The target is an HTH cro/C1-type domain-containing protein from Campylobacterales.

Target sequence: MTRKDLINKIQTRRKKLNITIENLSKISHIGTRTLNRFLSGDDVKLSTIEKITQTLGLDFAGNEVVKLKDLMEKRANKKAIFLASLVQGTSSLEMQGLDKDGIENIISNFKQELLNGQYKDKLWVA

Starting binder sequence: SKSDEQFELLLKLFNSASPIVISVKKKYKEAKKKIKGDDDDKEELKKYKKQINILILLLLILARIMEREAEKNNDEEKEDVVEEAAKVLEELKN

The two are predicted to dock like this:
């Protein structure tokens, strides 16, 4: 396994997940310059490579550790949890009039639109 | 009917969430005026921006689902409601 081979596996994975370079930078907490340096073949810290591969569900050899569907579901769940936190954290707002089952149904529809619907290109927006 | 109940729930959530966007945008604007450039100020602005973005995404998805329901039932009254929601959403994006 060469560094070039790892970079190619990372790029293939990123494209399959439909993650832009900008969004990968934001989600992995790596500056865009550093990420582009790595992808062009420049030397970077091992911790930088670790952040990239962990974000994409890969090991250090570029092999799949988390299945593509499971990684996408995890991402959709993270966004859904954040949305639920906003709704529950607004104790004095009009959203208090919504029942629990209704909110769960809306959260489920939210996830499905991000995974399989018209808004799947928004899944990885930070 | 079940379909009407689902549409009303979606509309209720849309109408409840849209004022929150206005409130968070106000907090964002106020925080931006007080920024002195330190890292805590920048993190607060990122927090509000993230909240606005996820709420706008929710409103977009709700409007889309309501639109599908109105078209599916060929319900002109629901189609008018969806059109008004789209107008609100366009104003919130600005």
């Amino acid at each position: 396994m060469t560094r070039k081979d790892l970079i190619n596996k990372i790029q293939t994975r990123r494209k399959k997940l439909n993650i832009t370079i900008e969004n990968l930078s934001k989600i992995s907490h790596i500056g865009t310059r550093t990420l582009n340096r790595f992808l062009s073949g420049d030397d970077v810290k091992l911790s930088t490579i670790e952040k990239i591969t962990q974000t994409l569900g890969l090991d250090f050899a570029g092999n799949e550790v988390v299945k593509l569907k499971d990684l996408m579901e995890k991402r959709a769940n993270k966004k859904a949890i954040f949305l639920a936190s906003l709704v529950q954290g607004t104790s004095s707002l009009e959203m208090q009039g919504l029942d629990k089952d209704g909110i769960e149904n809306i959260i489920s529809n939210f996830k499905q639109e991000l995974l399989n619907g018209q808004y799947k290109d928004k899944l990885w927006v930070a | 009917s079940k379909s009407d109940e689902q549409f009303e729930l979606l509309l209720k959530l849309f109408n409840s969430a849209s004022p929150i966007v206005i409130s968070v945008k106000k907090k964002y604007k106020e925080a931006k005026k007080k920024i002195k450039g330190d890292d805590d100020d920048k993190e607060e602005l990122k927090k509000y921006k993230k909240q606005i973005n996820i709420l706008i995404l929710l409103l977009l998805i709700l409007a889309r689902i309501m639109e599908r329901e109105a078209e599916k039932n060929n319900d002109e009254e629901k189609e008018d409601v969806v059109e008004e929601a789209a107008k609100v959403l366009e104003e919130l994006k600005n």

All structures and binding effects here are computed rather than measured, and may be mistaken.

## Variant 1

The binder mutations are Lys12→Leu and Ile54→Val. Lys12 has no steady target contact, while Ile54, in helix 2, packs against target Phe82. Relative to the running best, still the starting design, the pair makes a poorer predicted binder. No reliable pose emerges, so the contacts cannot explain the loss.

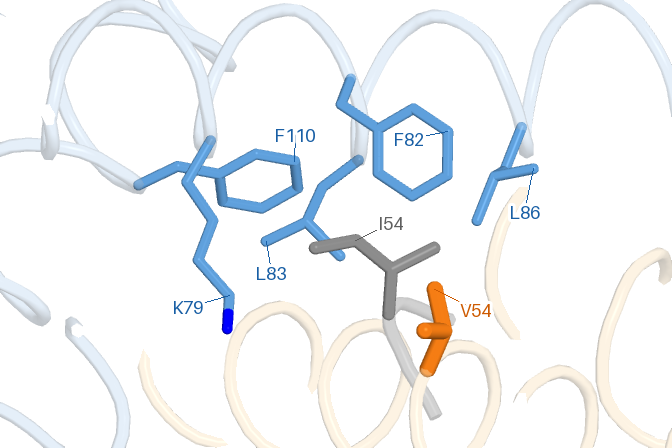
Ile54→Val near target Phe82 and Leu86, with the old side chain gray, the new one orange and target residues blue. Only one of the repeated predictions is pictured each time, with dashes for its possible hydrogen bonds; only those that persist from model to model count as bonds in the text.

## Variant 2

This variant combines Leu10→Ser, Leu13→Arg and Leu60→Ile. In helix 1, Leu10 touches target Ile106 and Leu13 touches target Met95, Leu98 and Ile106; Leu60 meets target Tyr119. Predicted binding gets worse, and the binder's placement becomes uncertain. Serine and arginine plausibly suit this greasy patch poorly.

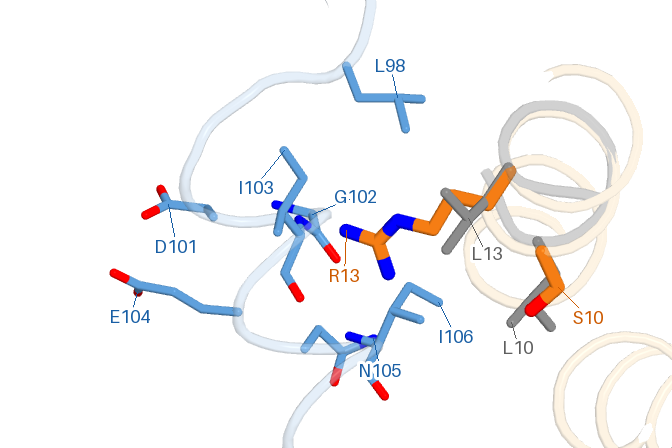
Leu13→Arg and Leu10→Ser, overlaid on the earlier pose, near target Leu98 and Ile106.

## Variant 3

Lys12→Gln accompanies Leu55→Tyr. Lys12 lacks a steady partner, and Leu55 rests on target Leu86. Binding is expected to decrease relative to the running best. No convincing complex forms; tyrosine may be too bulky here, though Gln12 could also contribute.

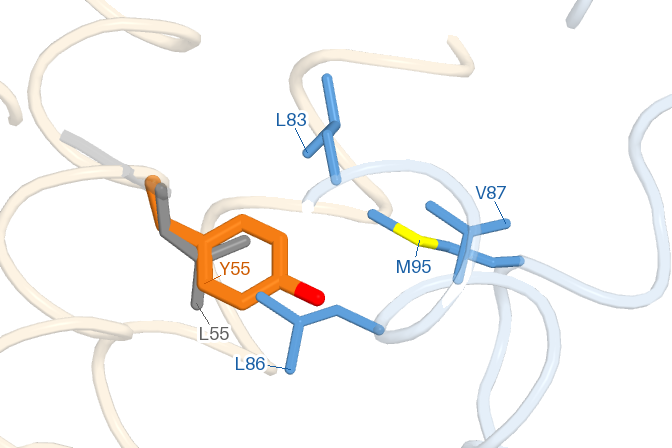
Leu55→Tyr, overlaid on the earlier pose, near target Leu86 and Val87.

## Variant 4

The mutations are Ser16→Arg, Ile54→Ala and Glu91→Ala. Ser16 grazes target Glu94, Ile54 lies against target Phe82, and Glu91, in helix 3, has no steady contact. Predicted binding afterwards is much stronger, and this becomes the running best.

Arg16 forms a salt bridge with target Glu94, packs against target Val87 and hydrogen-bonds to its backbone. Ala54 still touches Phe82, and Ala91 stays off the interface. The pose shifts: binder Leu9, Leu13 and Leu57 gain target Ile106, Val87 and Leu83 respectively, while Leu57 leaves target Phe110. Arginine's reach and charge offer a likely explanation, but the smaller Ala54 may also help the binder settle.

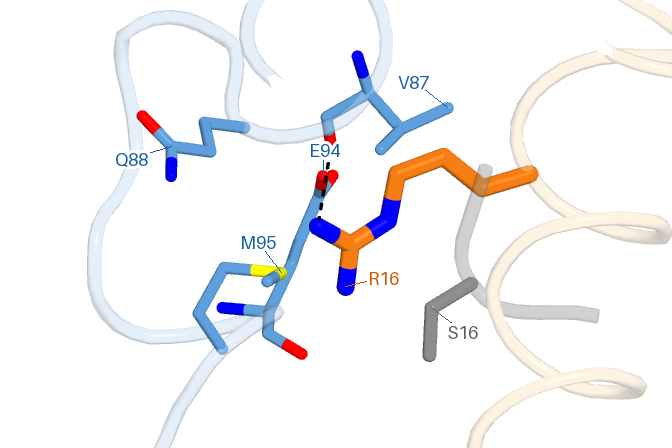
Ser16→Arg near target Val87 and Glu94.

## Variant 5

Leu9→Val is paired with Ile65→Gln. Leu9 touches target Leu98, Gly102 and Ile106, and Ile65 touches target Asn109 and Phe110. The predicted effect on affinity is strongly detrimental. Val9 keeps only Leu98, Gln65 trades its packing for a hydrogen bond to target Glu113, and binder Ile61 loses target Leu114. An exposed hydrogen bond probably cannot repay so much lost packing.

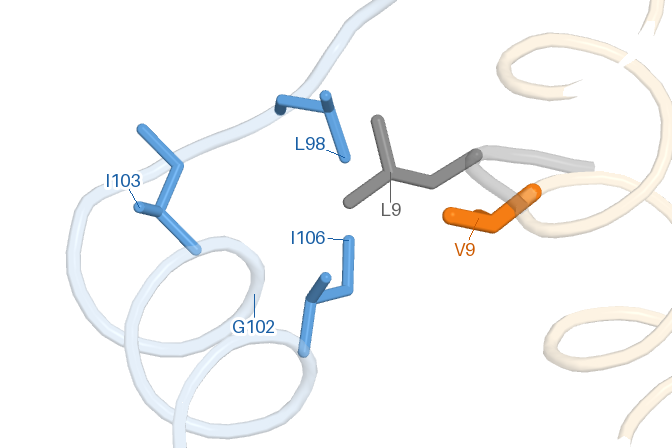
Leu9→Val near target Leu98, Gly102 and Ile106.

## Variant 6

Next come Leu13→Met and Lys50→Asp. Leu13 now sits against target Val87 and Ile106, and Lys50 against target Ala126. Together they make a better predicted binder, which becomes the running best. Met13 keeps both contacts and adds target Ala84, while Asp50 has no steady partner. Flexible methionine may fill the hydrophobic patch more fully, although its effect is not isolated.

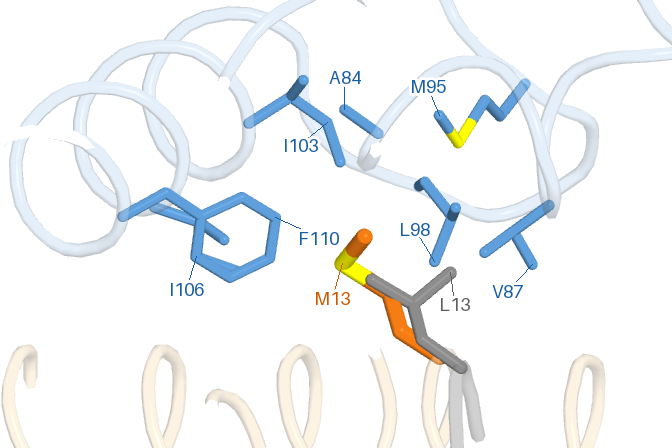
Leu13→Met near target Ala84, Val87 and Ile106.

## Variant 7

This variant carries Lys12→Glu, Leu60→Asn and Ile61→Tyr. Lys12 brushes target Gly97, Leu60 touches target Tyr119, and Ile61 nestles among target Phe110, Glu113, Leu114 and Tyr119. Predicted binding gets much worse. No dependable pose remains, perhaps because tyrosine overfills the space around position 61.

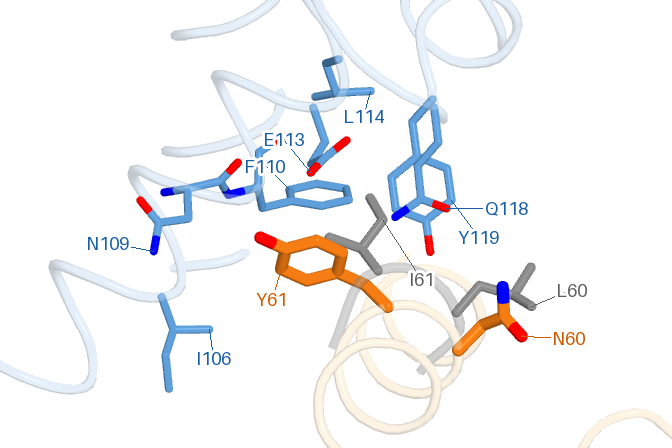
Ile61→Tyr and Leu60→Asn near target Phe110, Glu113 and Tyr119.

## Variant 8

The mutations are Leu10→Ala and Glu83→Ala. Leu10 contacts target Ile106, while binder Glu83, in helix 3, has no steady partner. Binding is expected to stay about level, and the running best is unchanged. Ala10 only skims Ile106 and Ala83 stays clear, but binder Ile65 gains Ile106 and binder Arg68 hydrogen-bonds to target Asn109. Leu10's bulk seems dispensable, or these gains offset its loss.

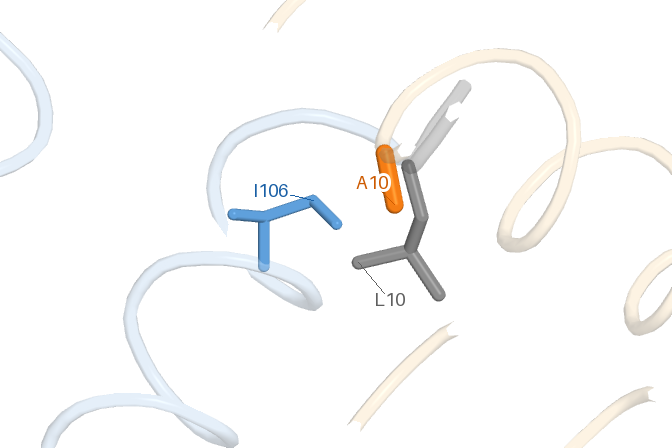
Leu10→Ala near target Ile106.

## Variant 9

Arg16→Glu joins Ile61→Thr and Arg68→Asn. Arg16 leans on target Val87, Ile61 occupies the pocket by target Phe110, and Arg68 forms a salt bridge with target Glu113. Predicted binding is much weaker, with no settled pose. Each mutation could contribute: Glu16 may repel target Glu94, threonine offers less hydrophobic surface, and asparagine cannot make a salt bridge.

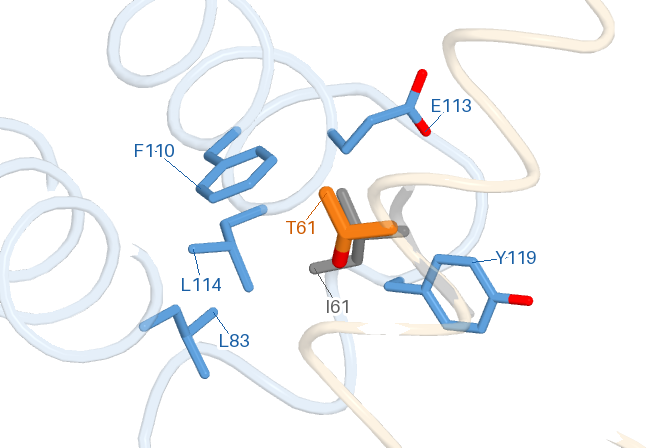
Ile61→Thr, overlaid on the earlier pose, near target Phe110, Leu114 and Tyr119.

## Variant 10

Here the mutations are Leu10→Pro, Leu55→Lys and Ile61→Arg. The old residues touch target Ile106, Leu86 and the Phe110 pocket respectively. The expected effect on affinity is severely detrimental, and the complex is poorly defined. Proline may disrupt helix 1, while lysine and arginine bring charge to largely nonpolar surfaces.

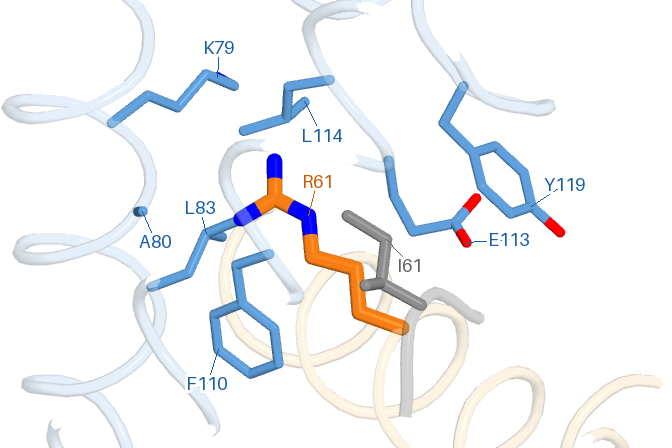
Ile61→Arg, overlaid on the earlier pose, near target Leu83, Phe110 and Glu113.

## Variant 11

Ile61→Lys comes with Ile65→Val. Both isoleucines touch target Phe110, and Ile65 also meets target Asn109. Relative to the running best, the pair makes a far poorer predicted binder, which cannot be placed reliably. Burying lysine is probably costly despite nearby target Glu113, and valine shortens the neighboring side chain.

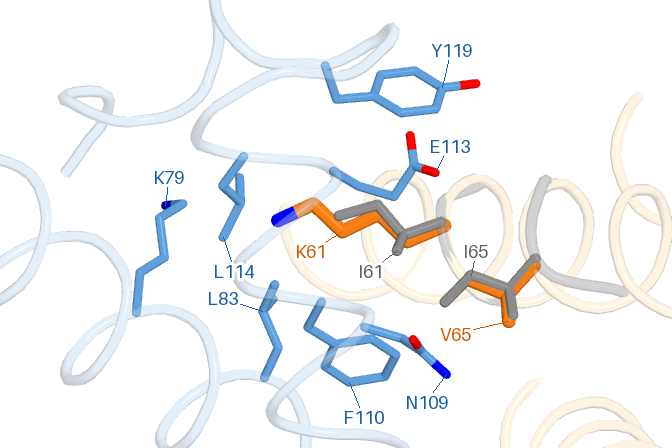
Ile61→Lys and Ile65→Val, overlaid on the earlier pose, near target Asn109, Phe110 and Glu113.

## Variant 12

Three helix 2 residues change: Ala54→Gly, Leu60→Ala and Leu62→Phe. They contact target Phe82, Tyr119 and Phe110 respectively. Predicted binding gets much worse, leaving no credible pose. Glycine may loosen the helix, alanine may fall short of Tyr119, and phenylalanine may crowd Phe110.

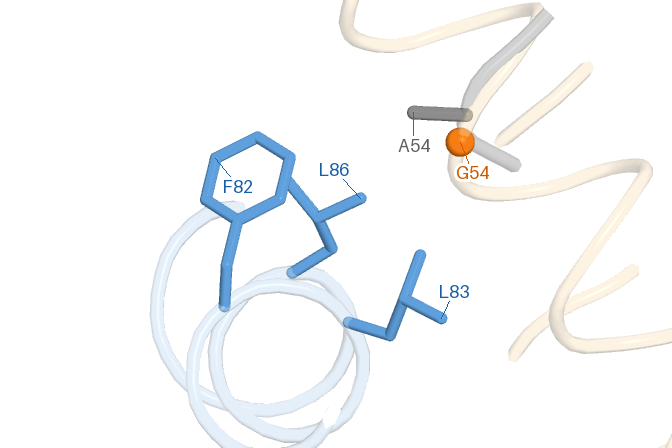
Ala54→Gly near target Phe82, Leu83 and Leu86.

## Variant 13

The mutations are Ala17→Lys and Leu58→His. Ala17 lightly touches target Val87, while Leu58 sits among target Leu83, Leu86 and Phe110. Binding is expected to decrease sharply. No clear arrangement emerges, but histidine's polar ring seems a poor match for such hydrophobic neighbors.

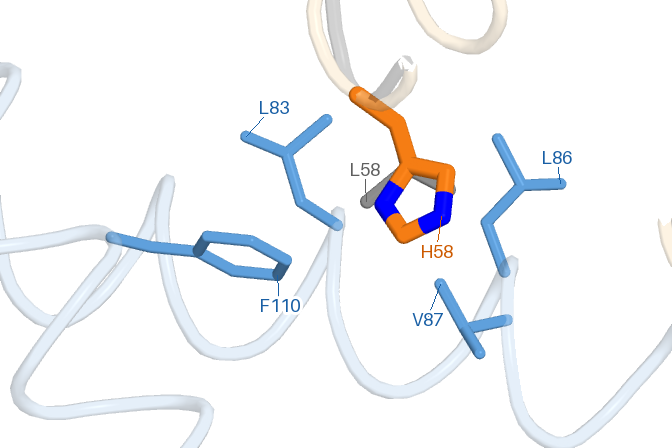
Leu58→His near target Leu83, Leu86 and Phe110.

## Variant 14

Arg16→Met is combined with Leu58→Asp. Arg16 contacts target Val87, and Leu58 contacts target Leu83, Leu86 and Phe110. Predicted binding is weaker.

Met16 touches target Val87, Thr90 and Met95, while Asp58 keeps only Leu83 and Phe110. Binder Asp50 gains a salt bridge with target Lys26, and binder Leu62 reaches Leu83. However, binder Met13, Ala54 and Leu55 lose target Ala84, Phe82 and Leu86 respectively. A carboxylate amid nonpolar residues probably outweighs the gains, though losing arginine may matter too.

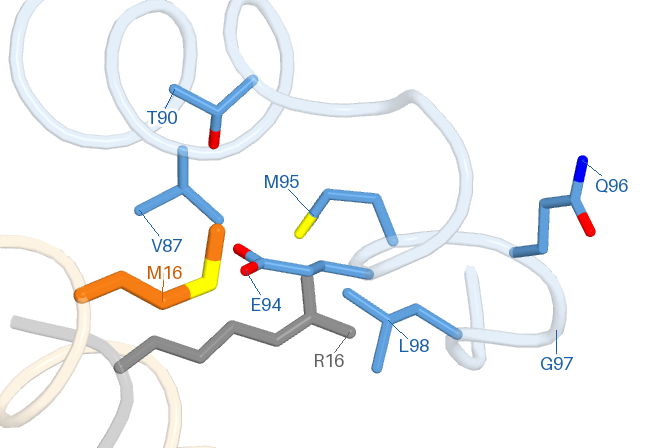
Arg16→Met near target Val87, Thr90 and Met95.

## Variant 15

This variant has Ala17→Ser, Leu55→Met and Ile61→Arg. Ala17 grazes target Val87, Leu55 touches target Leu86, and Ile61 fills the target's Phe110 pocket. The predicted effect on affinity is strongly detrimental, with no trustworthy pose. The other two mutations are fairly conservative, so suspicion again falls on a charge at position 61.

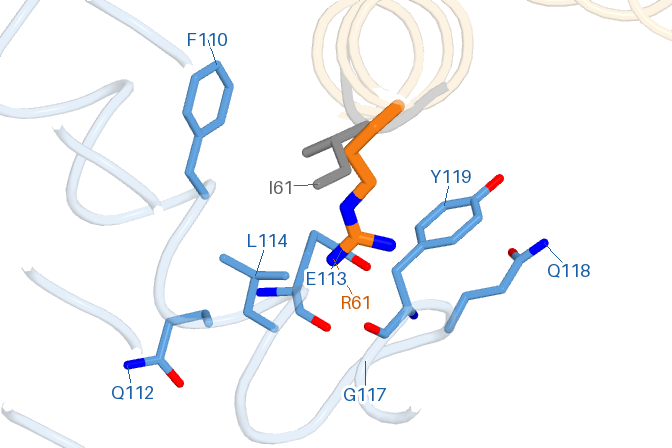
Ile61→Arg, overlaid on the earlier pose, near target Phe110, Glu113 and Tyr119.

## Variant 16

The mutations are Leu60→Gln, Ile61→Leu and Ile65→Tyr. Leu60 touches target Tyr119; Ile61 touches target Phe110, Glu113, Leu114 and Tyr119; Ile65 touches target Asn109 and Phe110. The combination makes a better predicted binder and becomes the running best.

Gln60 retains Tyr119, and Leu61 keeps all but Leu114. Tyr65 lies against Asn109 and target Ile106. Binder Arg64 gains a salt bridge with Glu113, while binder Ala54 loses target Phe82. Leucine probably preserves the hydrophobic fit while tyrosine covers a broad surface, but no mutation can be credited alone.

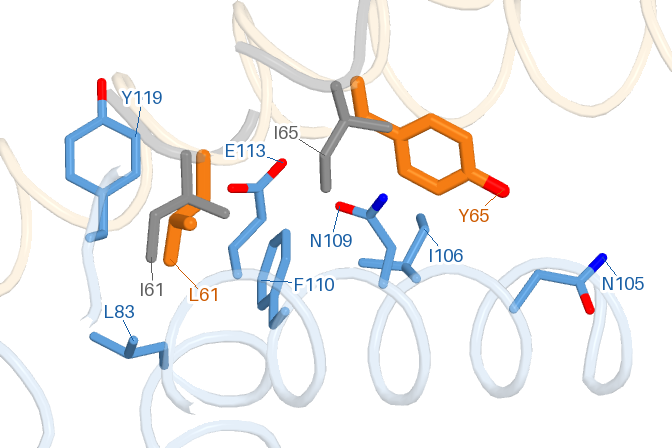
Ile61→Leu and Ile65→Tyr near target Ile106, Asn109, Phe110 and Tyr119.

## The overall best design

Variant 16 is the overall best, carrying the mutations of variants 4, 6 and 16. Its predicted binding is far better than the starting design's, and its interface is modelled with confidence.

Final binder sequence: SKSDEQFELLLKMFNRASPIVISVKKKYKEAKKKIKGDDDDKEELKKYKDQINALILLLQLLARYMEREAEKNNDEEKEDVVEEAAKVLEALKN

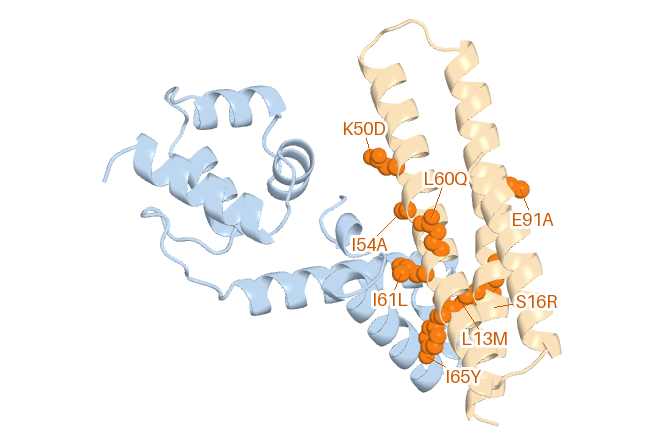
The final complex, with the target pale blue, the binder pale orange and side chains that differ from the start as orange spheres.

## What this target wants

The predictions favor hydrophobic side chains from two binder helices. In helix 1, Leu9 and Met13 cover target Ile103 and Ile106, with Met13 extending to target Ala84 and Val87; position 10 tolerates alanine. In helix 2, leucines at 55, 57, 58, 61 and 62 cover target Leu83, Leu86, Phe110 and Tyr119. Position 61 appears to need leucine or isoleucine, while tyrosine suits 65 and glutamine is accepted at 60.

Around this core, the models favor arginine at binder position 16, by target Val87, and at 64 and 68, opposite target Glu113. They argue against charged or polar residues at 13, 58 and 61, shortening Leu9, and helix-weakening proline or glycine. Because mutations were always tested together, these preferences remain inferences.